# Mutating a nanobody against an Actinomycetes STAS domain-containing protein

The target is a STAS domain-containing protein from Actinomycetes: MNTELTLDQTRSDDGALALAATGEIDLSNVGIFTAGLEAALRQTGDVLTVDLTEVNYLDSAAINALFLHADQIRIVANRLLNAILTLSGLADLVPVDIVGGSPT

The starting nanobody, numbered sequentially along its chain, is: QVQLQESGGGLVQAGGSLRLSCAASGNISGILATGWYRQAPGKEREFVASIRDNGIASYADSVKGRFTISRDNAKNTVYLQMNSLKPEDTAVYYCAVLRLLPDRPGGLRLYWGQGTQVTVSS

Backbone model:
């Protein structure tokens, strides 16, 4: 039984490729996530945006998968992931943009 | 289960210094990193500094050169030395710990302290 994860490729108006994930990424599904990352990286000559704004949890396997591609990606994430991304040390190697506003 | 107790906050004039402490107790095996976050009124909680179990420290750009994070393993305590304080450093400062879970392969857990207030007057 695998944790639920959905992956989608999107492009911004300037043509930059993003890989968007929804759900949770852990040991049970990290193989699917890694395959999606590598497929998206083959389609871009620039840094890939990894959109984690709809991801609520990363385990150590997920963090390691992102580390493996650190020089090829940037991350956009929600505030729930801020501490995991900064404390794990991933944010030292990968640009991380935390989306979410002031309280409204 | 990890318990975190912050201390060392207070009121200080701009240009002054404070040292924050984060003491960890309980099940402290498997701690991968300890860090500091802060939240000013009406703003999001933001990263300040961290120290990983291998001793490597990281800092937010806004505090580099002014703040230093360090660890005393004998006391299970992490310190944040804050120098050249500015009014914009005013916030509640929170300690956070990232820990590996022994009962879930690959599992990670975050633990948060209660926070300590730092107020920097102009």
């Amino acid at each position: 039984m695998n944790t639920e994860l959905t992956l989608d490729q999107t492009r911004s108006d300037d043509g930059a490729l993003a890989l968007a994930a929804t759900g949770e990424i852990d040991l049970s599904n990290v193989g699917i996530f890694t395959a999606g990352l590598e497929a998206a990286l083959r389609q871009t000559g620039d840094v890939l945006t990894v959109d984690l704004t709809e991801v609520n949890y990363l385990d150590s396997a997920a963090i390691n998968a992102l580390f493996l591609h650190a020089d090829q990606i940037r991350i956009v994430a929600n505030r729930l992931l801020n501490a995991i991304l900064t404390l794990s040390g991933l944010a030292d190697l990968v640009p991380v943009d935390i989306v979410g506003g002031s309280p409204t | 289960q990890v318990q975190l107790q912050e201390s060392g906050g207070g009121l200080v004039q701009a240009g002054g210094s404070l040292r924050l402490s984060c003491a960890a107790s309980g099940n402290i095996s498997g701690i991968l990193a300890t860090g500091w976050y802060r939240q000013a009124p009406g703003k999001e909680r933001e990263f300040v500094a961290s120290i990983r179990d291998n001793g490597i420290a990281s800092y937010a750009d806004s505090v580099k050169g002014r703040f230093t994070i360090s660890r005393d393993n004998a006391k299970n305590t992490v310190y944040l030395q804050m120098n050249s304080l500015k009014p914009e450093d005013t916030a509640v400062y929170y300690c956070a710990v990232l820990r590996l879970l022994p009962d879930r392969p690959g599992g990670l857990r975050l633990y948060w302290g209660q926070g300590t207030q730092v107020t920097v007057s102009s």

All structures and effects here are computed predictions, not experimental measurements.

## 1. Ala96Ser + Leu98Val + Leu110Ile

With Ala96Ser + Leu98Val + Leu110Ile, all in CDR3, the modelled interaction gets much weaker. In the starting design, Leu98 rests against target Leu87 and Ser88, Leu110 covers target Ala83 and Ile84, and Ala96 grazes Leu87. The mutant has no reliable bound pose. Branched or polar replacements may fit this largely nonpolar helical patch poorly, but their effects cannot be separated.

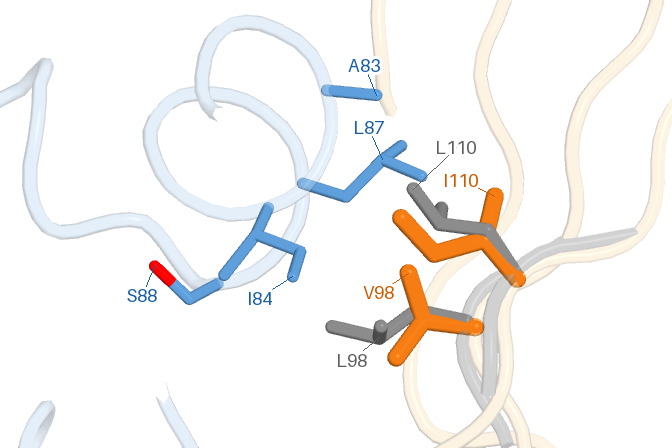
Leu110Ile and Leu98Val overlaid on the earlier pose near target Ala83, Ile84, Leu87 and Ser88, with old side chains gray, new ones orange and target residues blue. Here and below, any dashes link polar atoms that lie close in one sampled model; some don't hold up in repeat predictions, and the text doesn't count them.

## 2. Arg52Leu + Gly107Leu + Leu110Tyr

Arg52Leu + Gly107Leu + Leu110Tyr is predicted to diminish binding sharply, and its placement on the target is uncertain. Arg52 in CDR2 lies against target Gly89 and forms a salt bridge with target Asp92, which leucine cannot do. The other mutations add bulk beside target Tyr57 and Asp59 (position 107) and Ala83 and Ile84 (position 110). Any of them could be responsible.

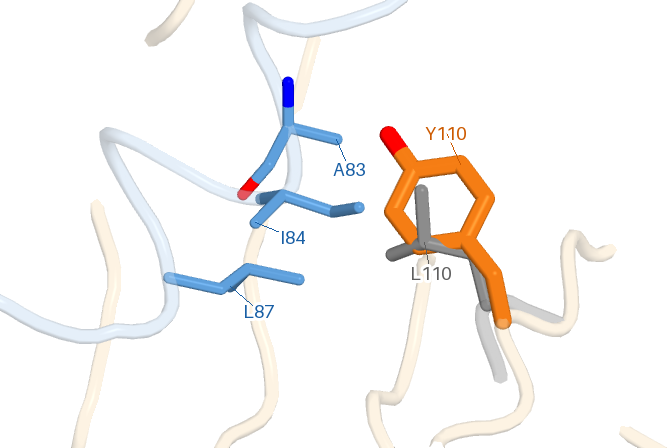
Leu110Tyr overlaid on the earlier pose, with target Ala83, Ile84 and Leu87.

## 3. Leu32Tyr

Leu32Tyr in CDR1 is predicted to be tolerated, with no clear gain, and is not kept. The leucine has no lasting contact with the target, whereas tyrosine reaches target Ser88, packing against it and hydrogen bonding to its backbone. Meanwhile, binder Leu110 loses its contact with target Ile84, which may offset the benefit.

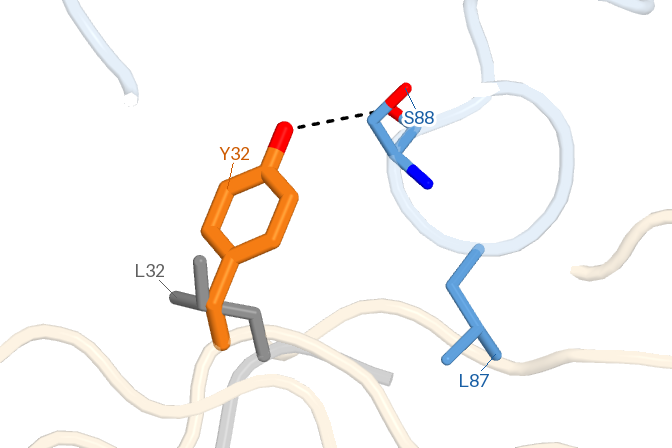
Leu32Tyr beside target Leu87 and Ser88.

## 4. Leu110Tyr

On its own, Leu110Tyr is far inferior by the score. Leucine sits against target Ala83 and Ile84, but with tyrosine the model finds no dependable pose. This mutation could therefore account for the result of mutant 2 by itself. A long, rigid ring with a polar tip probably does not fit the nonpolar space that leucine fills.

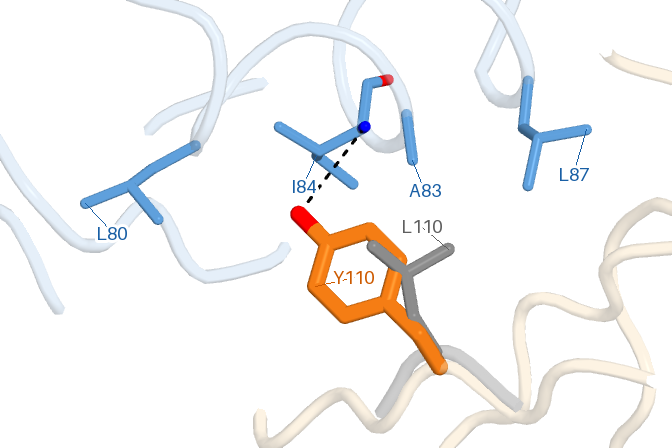
Leu110Tyr with target Leu80, Ala83, Ile84 and Leu87.

## 5. Gly35Val + Val97Thr + Arg104Met

Gly35Val + Val97Thr + Arg104Met is predicted to be severely damaging, leaving no trustworthy pose. Gly35 in CDR1 and Val97 in CDR3 both lie at the fringe of target Leu87, so the mutations add bulk and polarity near a hydrophobic side chain. Methionine also lacks the charge for the salt bridge between binder Arg104 and target Asp26. Which change matters most is unresolved.

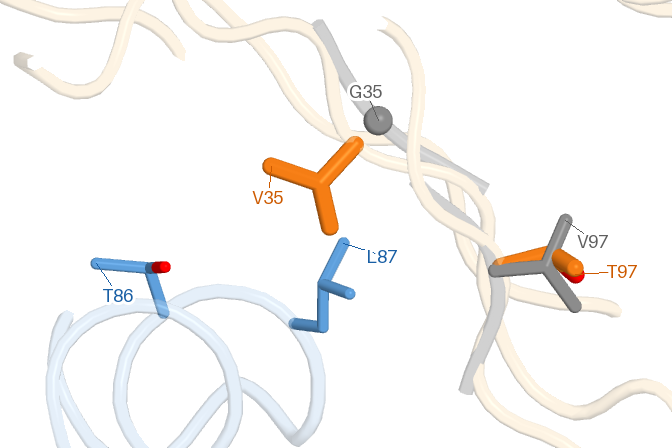
Gly35Val and Val97Thr overlaid on the earlier pose near target Thr86 and Leu87.

## 6. Leu100Arg

Leu100Arg in CDR3 is predicted to boost binding, and this mutant becomes the best design so far. The contacts do not explain the gain: leucine only brushes target Ser60, and arginine has no persistent partner on the target. One possibility is that a charged side chain suits an exposed loop position better.

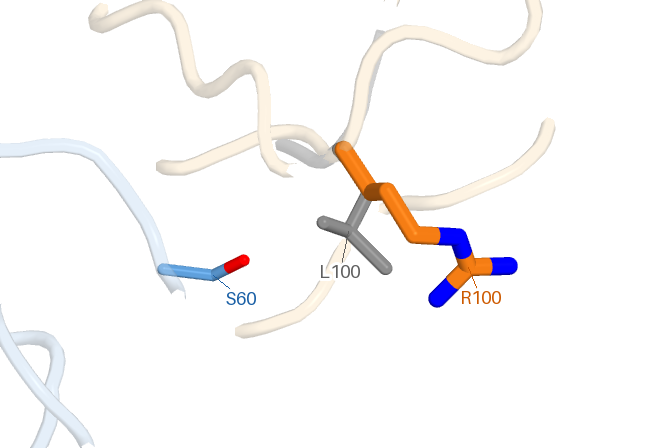
Leu100Arg near target Ser60.

## 7. Arg52Asp + Arg104Ser + Leu110Ala

The modelled interaction gets weaker with Arg52Asp + Arg104Ser + Leu110Ala. The salt bridges to target Asp92 and Asp26 both disappear, and neither replacement finds a stable contact. An aspartate at 52 may even be repelled by Asp92. Ala110 hardly reaches target Ala83, and framework Tyr37 stops packing against target Ala83 and Leu87. Both charge pairing and nonpolar packing are lost, so either could explain the decline.

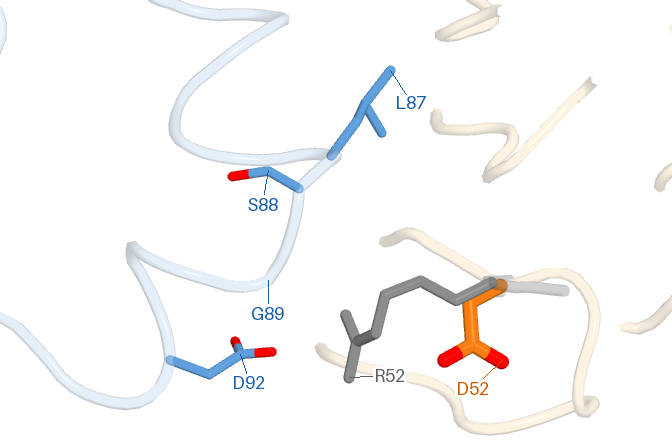
Arg52Asp with target Leu87, Ser88, Gly89 and Asp92.

## 8. Ala96Val + Leu108Trp + Arg109Ala

Ala96Val + Leu108Trp + Arg109Ala is superior by the score, and all three CDR3 mutations join Arg100 in the best design so far. Val96 packs against target Leu87, which alanine only skimmed. Trp108 keeps leucine's backbone hydrogen bond to target Tyr57 and its packing on Asp59, Ser60 and Ile84. It also spreads onto target Tyr57, Ile63 and Ser88 and hydrogen bonds to the backbone of target Leu58. Residue 109 stays out of regular contact.

Binder Tyr37 switches its hydrogen bond from target Thr86 to Asn82 and loses contact with Leu87. Tryptophan's broad ring and NH donor seem well suited to this mixed surface, and valine's extra carbons to Leu87, but no mutation is tested alone.

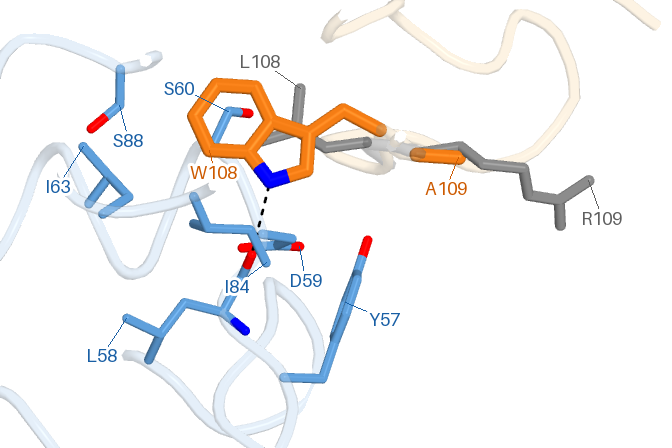
Leu108Trp and Arg109Ala with target Tyr57, Leu58, Asp59, Ser60, Ile63, Ile84 and Ser88.

## 9. Ala33Leu

Ala33Leu in CDR1 is predicted to diminish binding drastically. Alanine's methyl group already sits against target Leu87, and the leucine mutant cannot be placed with confidence. The likely reason is crowding: even a hydrophobic neighbour cannot welcome a larger hydrophobic side chain if there is no room.

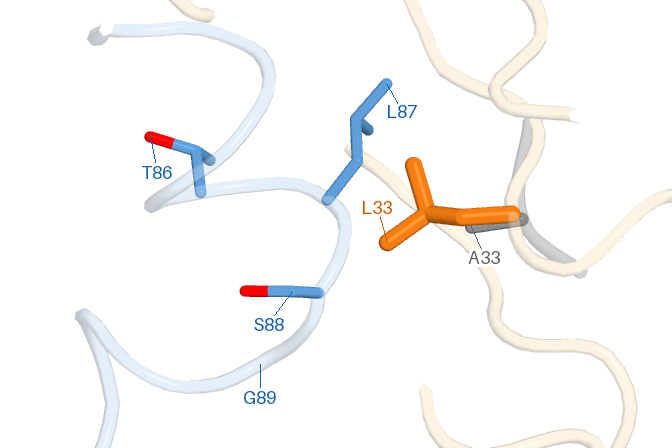
Ala33Leu overlaid on the earlier pose near target Thr86, Leu87, Ser88 and Gly89.

## 10. Gly106Tyr

Gly106Tyr in CDR3 leaves the modelled interaction essentially unchanged and is not adopted. Glycine hydrogen bonds to target Ser60 through its backbone. Tyrosine preserves that arrangement and adds packing against target Leu27 and Ala61. There appears to be room for a ring here, though filling it brings no evident reward.

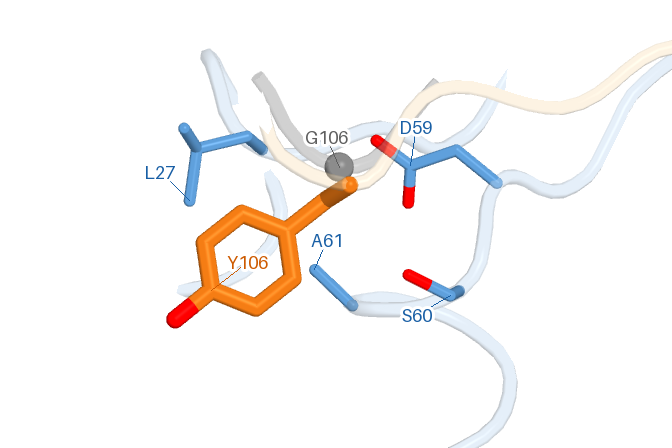
Gly106Tyr with target Leu27, Asp59, Ser60 and Ala61.

## 11. Arg104Ile + Gly106Thr + Gly107Val

Arg104Ile + Gly106Thr + Gly107Val is far inferior by the score. Ile104 gives up the salt bridge to target Asp26, while Thr106 retains the backbone bonding to target Ser60. Val107 is only marginally in contact with target Tyr57, and neighbouring Trp108 loses its packing on Tyr57 and Asp59 and its hydrogen bond to target Leu58. Replacing adjacent glycines with beta-branched residues may restrict the loop shape that positions the tryptophan, although the lost charge could also contribute.

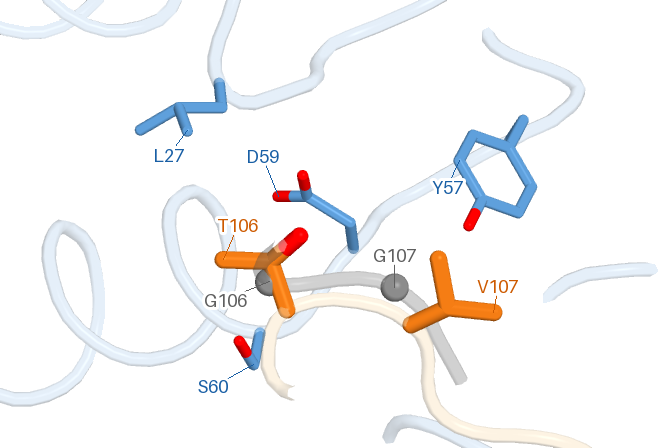
Gly106Thr and Gly107Val with target Leu27, Tyr57, Asp59 and Ser60.

## 12. Ile28Thr + Gly30Asn + Gly106Tyr

Ile28Thr + Gly30Asn + Gly106Tyr is predicted to be tolerated but no better, so the best design so far stands. The two CDR1 positions have no consistent target contact before or after mutation. Tyr106 again lies against target Leu27 and Ala61 and keeps the backbone bonding to Ser60. Comparison with mutant 10 suggests that the CDR1 pair makes little net difference.

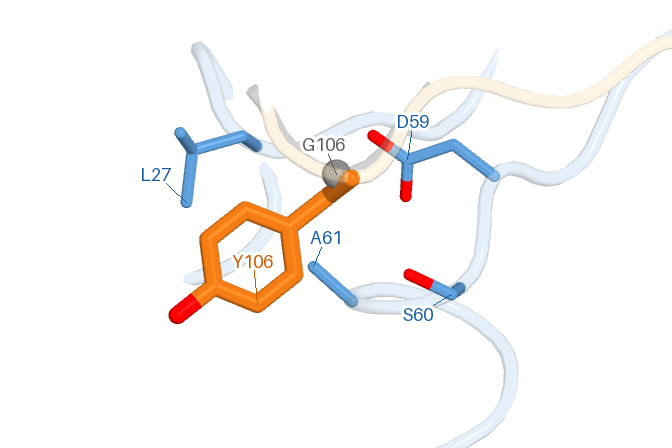
Gly106Tyr beside target Leu27, Asp59, Ser60 and Ala61.

## 13. Ile28Thr + Leu32Tyr + Gly106Ser

Ile28Thr + Leu32Tyr + Gly106Ser is predicted to be advantageous, and all three are carried into the best design so far. Tyr32 again adds packing and a backbone-directed hydrogen bond at target Ser88, where leucine had no hold. Ser106 keeps glycine's backbone bonding to target Ser60, and position 28 remains off the interface. Binder Trp108 loses contact with target Ile84.

Leu32Tyr alone was neutral in the starting design, so the gain cannot simply be assigned to it. Its contacts may count for more in this background, or serine may steady the CDR3 loop.

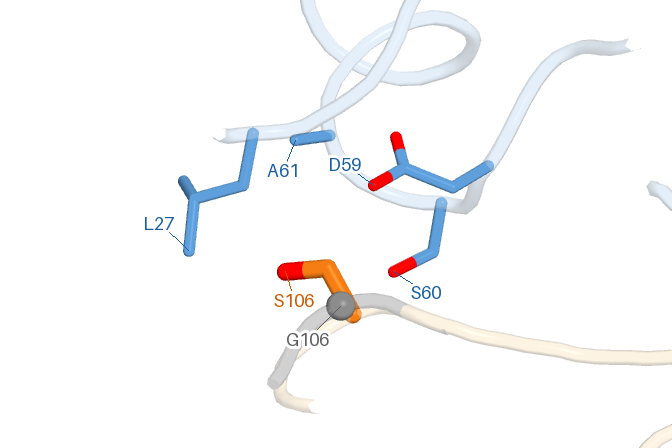
Gly106Ser with target Leu27, Asp59, Ser60 and Ala61.

## 14. Ser58Ala + Ser106Asn + Gly107Thr

Ser58Ala + Ser106Asn + Gly107Thr makes the modelled interaction much weaker. Alanine at CDR2 position 58 lacks the hydroxyl that hydrogen bonds to target Asp92. Asn106 still bonds to target Ser60 and now leans on Asp59, while Thr107 only grazes target Tyr57.

Binder Trp108 regains target Ile84 but loses Tyr57 and Ile63. Binder Leu98 picks up target Ser88, and Tyr37 loses target Ala83. As in mutant 11, a branched residue at 107 accompanies disturbed tryptophan packing, which suggests that glycine matters here without proving it.

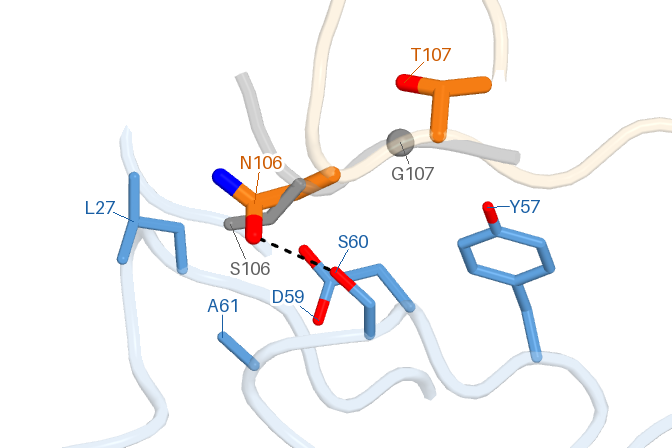
Ser106Asn and Gly107Thr with target Leu27, Tyr57, Asp59, Ser60 and Ala61.

## 15. Ser58Gln + Leu98Phe + Trp108Phe

Ser58Gln + Leu98Phe + Trp108Phe is predicted to be highly damaging, and no credible pose emerges. Phenylalanine at 108 is smaller than tryptophan and has no NH to offer the backbone of target Leu58. At 98 it may crowd target Leu87, and glutamine may be too long to reproduce binder Ser58's hydrogen bond to target Asp92. These explanations remain untested individually.

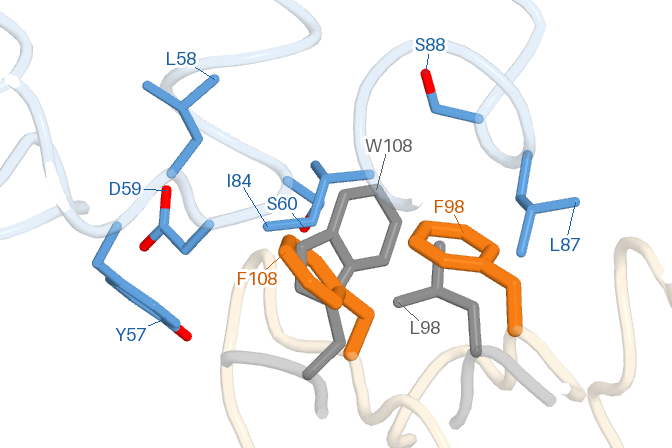
Trp108Phe and Leu98Phe with target Tyr57, Leu58, Asp59, Ser60, Ile84, Leu87 and Ser88.

## 16. Tyr32His + Ser58Asn + Ser106Ala

Tyr32His + Ser58Asn + Ser106Ala is about equal by the score and is not retained. Histidine reproduces tyrosine's packing and hydrogen bond at target Ser88, and asparagine maintains the hydrogen bond to target Asp92. Ala106 preserves the backbone bonding to target Ser60 and adds contact with Leu27 and Ala61, while binder Leu98 gains target Ser88. The replacements seem interchangeable with the originals because they do the same chemical jobs.

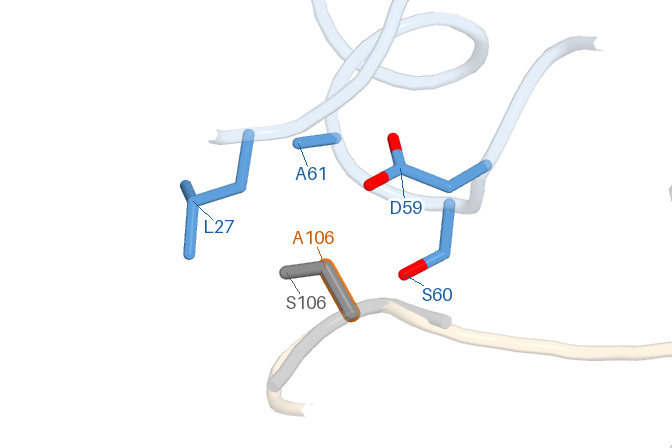
Ser106Ala with target Leu27, Asp59, Ser60 and Ala61.

## 17. Ala33Val + Gly107Asp + Leu110Tyr

With Ala33Val + Gly107Asp + Leu110Tyr, the modelled interaction gets far weaker and the pose becomes unreliable. Valine enlarges the side chain touching target Leu87, and aspartate puts a negative charge near target Asp59. Tyrosine again replaces the leucine covering target Ala83 and Ile84. That mutation alone was very damaging in the predictions for mutant 4, so little can be concluded about the other two.

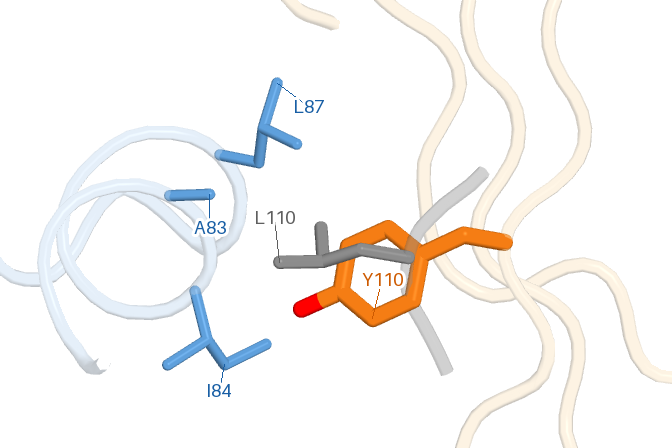
Leu110Tyr overlaid on the earlier pose beside target Ala83, Ile84 and Leu87.

## What the predictions favor against this target

The best design overall is mutant 13, carrying Ile28Thr + Leu32Tyr + Ala96Val + Leu100Arg + Gly106Ser + Leu108Trp + Arg109Ala. It is far superior to the start by the score, and its interface is predicted with confidence.

Its sequence is: QVQLQESGGGLVQAGGSLRLSCAASGNTSGIYATGWYRQAPGKEREFVASIRDNGIASYADSVKGRFTISRDNAKNTVYLQMNSLKPEDTAVYYCVVLRRLPDRPSGWALYWGQGTQVTVSS

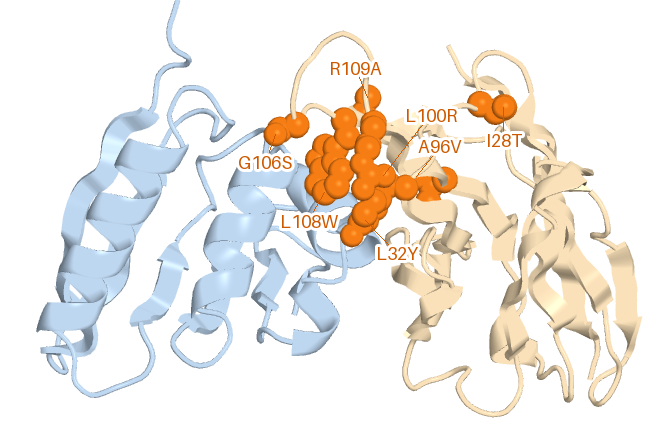
The final complex, with the target pale blue, the binder pale orange and side chains that differ from the start as orange spheres.

On the target helix from Asn82 to Ser88, the predictions favor closely fitted, mostly nonpolar side chains. Binder Ala33, Val96 and Leu98 surround target Leu87, and Leu110 covers target Ala83 and Ile84. Framework Tyr37, Phe47 and Trp112 complete this face at target Asn82, Ala83 and Thr86.

Around target Tyr57 to Ile63, they favor a large aromatic hydrogen bond donor, Trp108, with flexible Gly107 beside it. Binder position 106 holds target Ser60 through its backbone and accepts glycine, serine, alanine or tyrosine.

At the polar edge, target Asp92 suits a positive Arg52 and a short donor, serine or asparagine, at binder position 58. Target Ser88 accommodates a hydrogen-bonding ring, tyrosine or histidine, at binder position 32. Arg100 is also favored, though no contact explains why.

The clearest things to avoid are leucine at binder position 33 and tyrosine at 110, each predicted to be very damaging alone. Replacing Gly107, Leu98, Arg52 or Arg104 also always accompanies a poorer prediction, but only in combinations, so those cautions are less certain.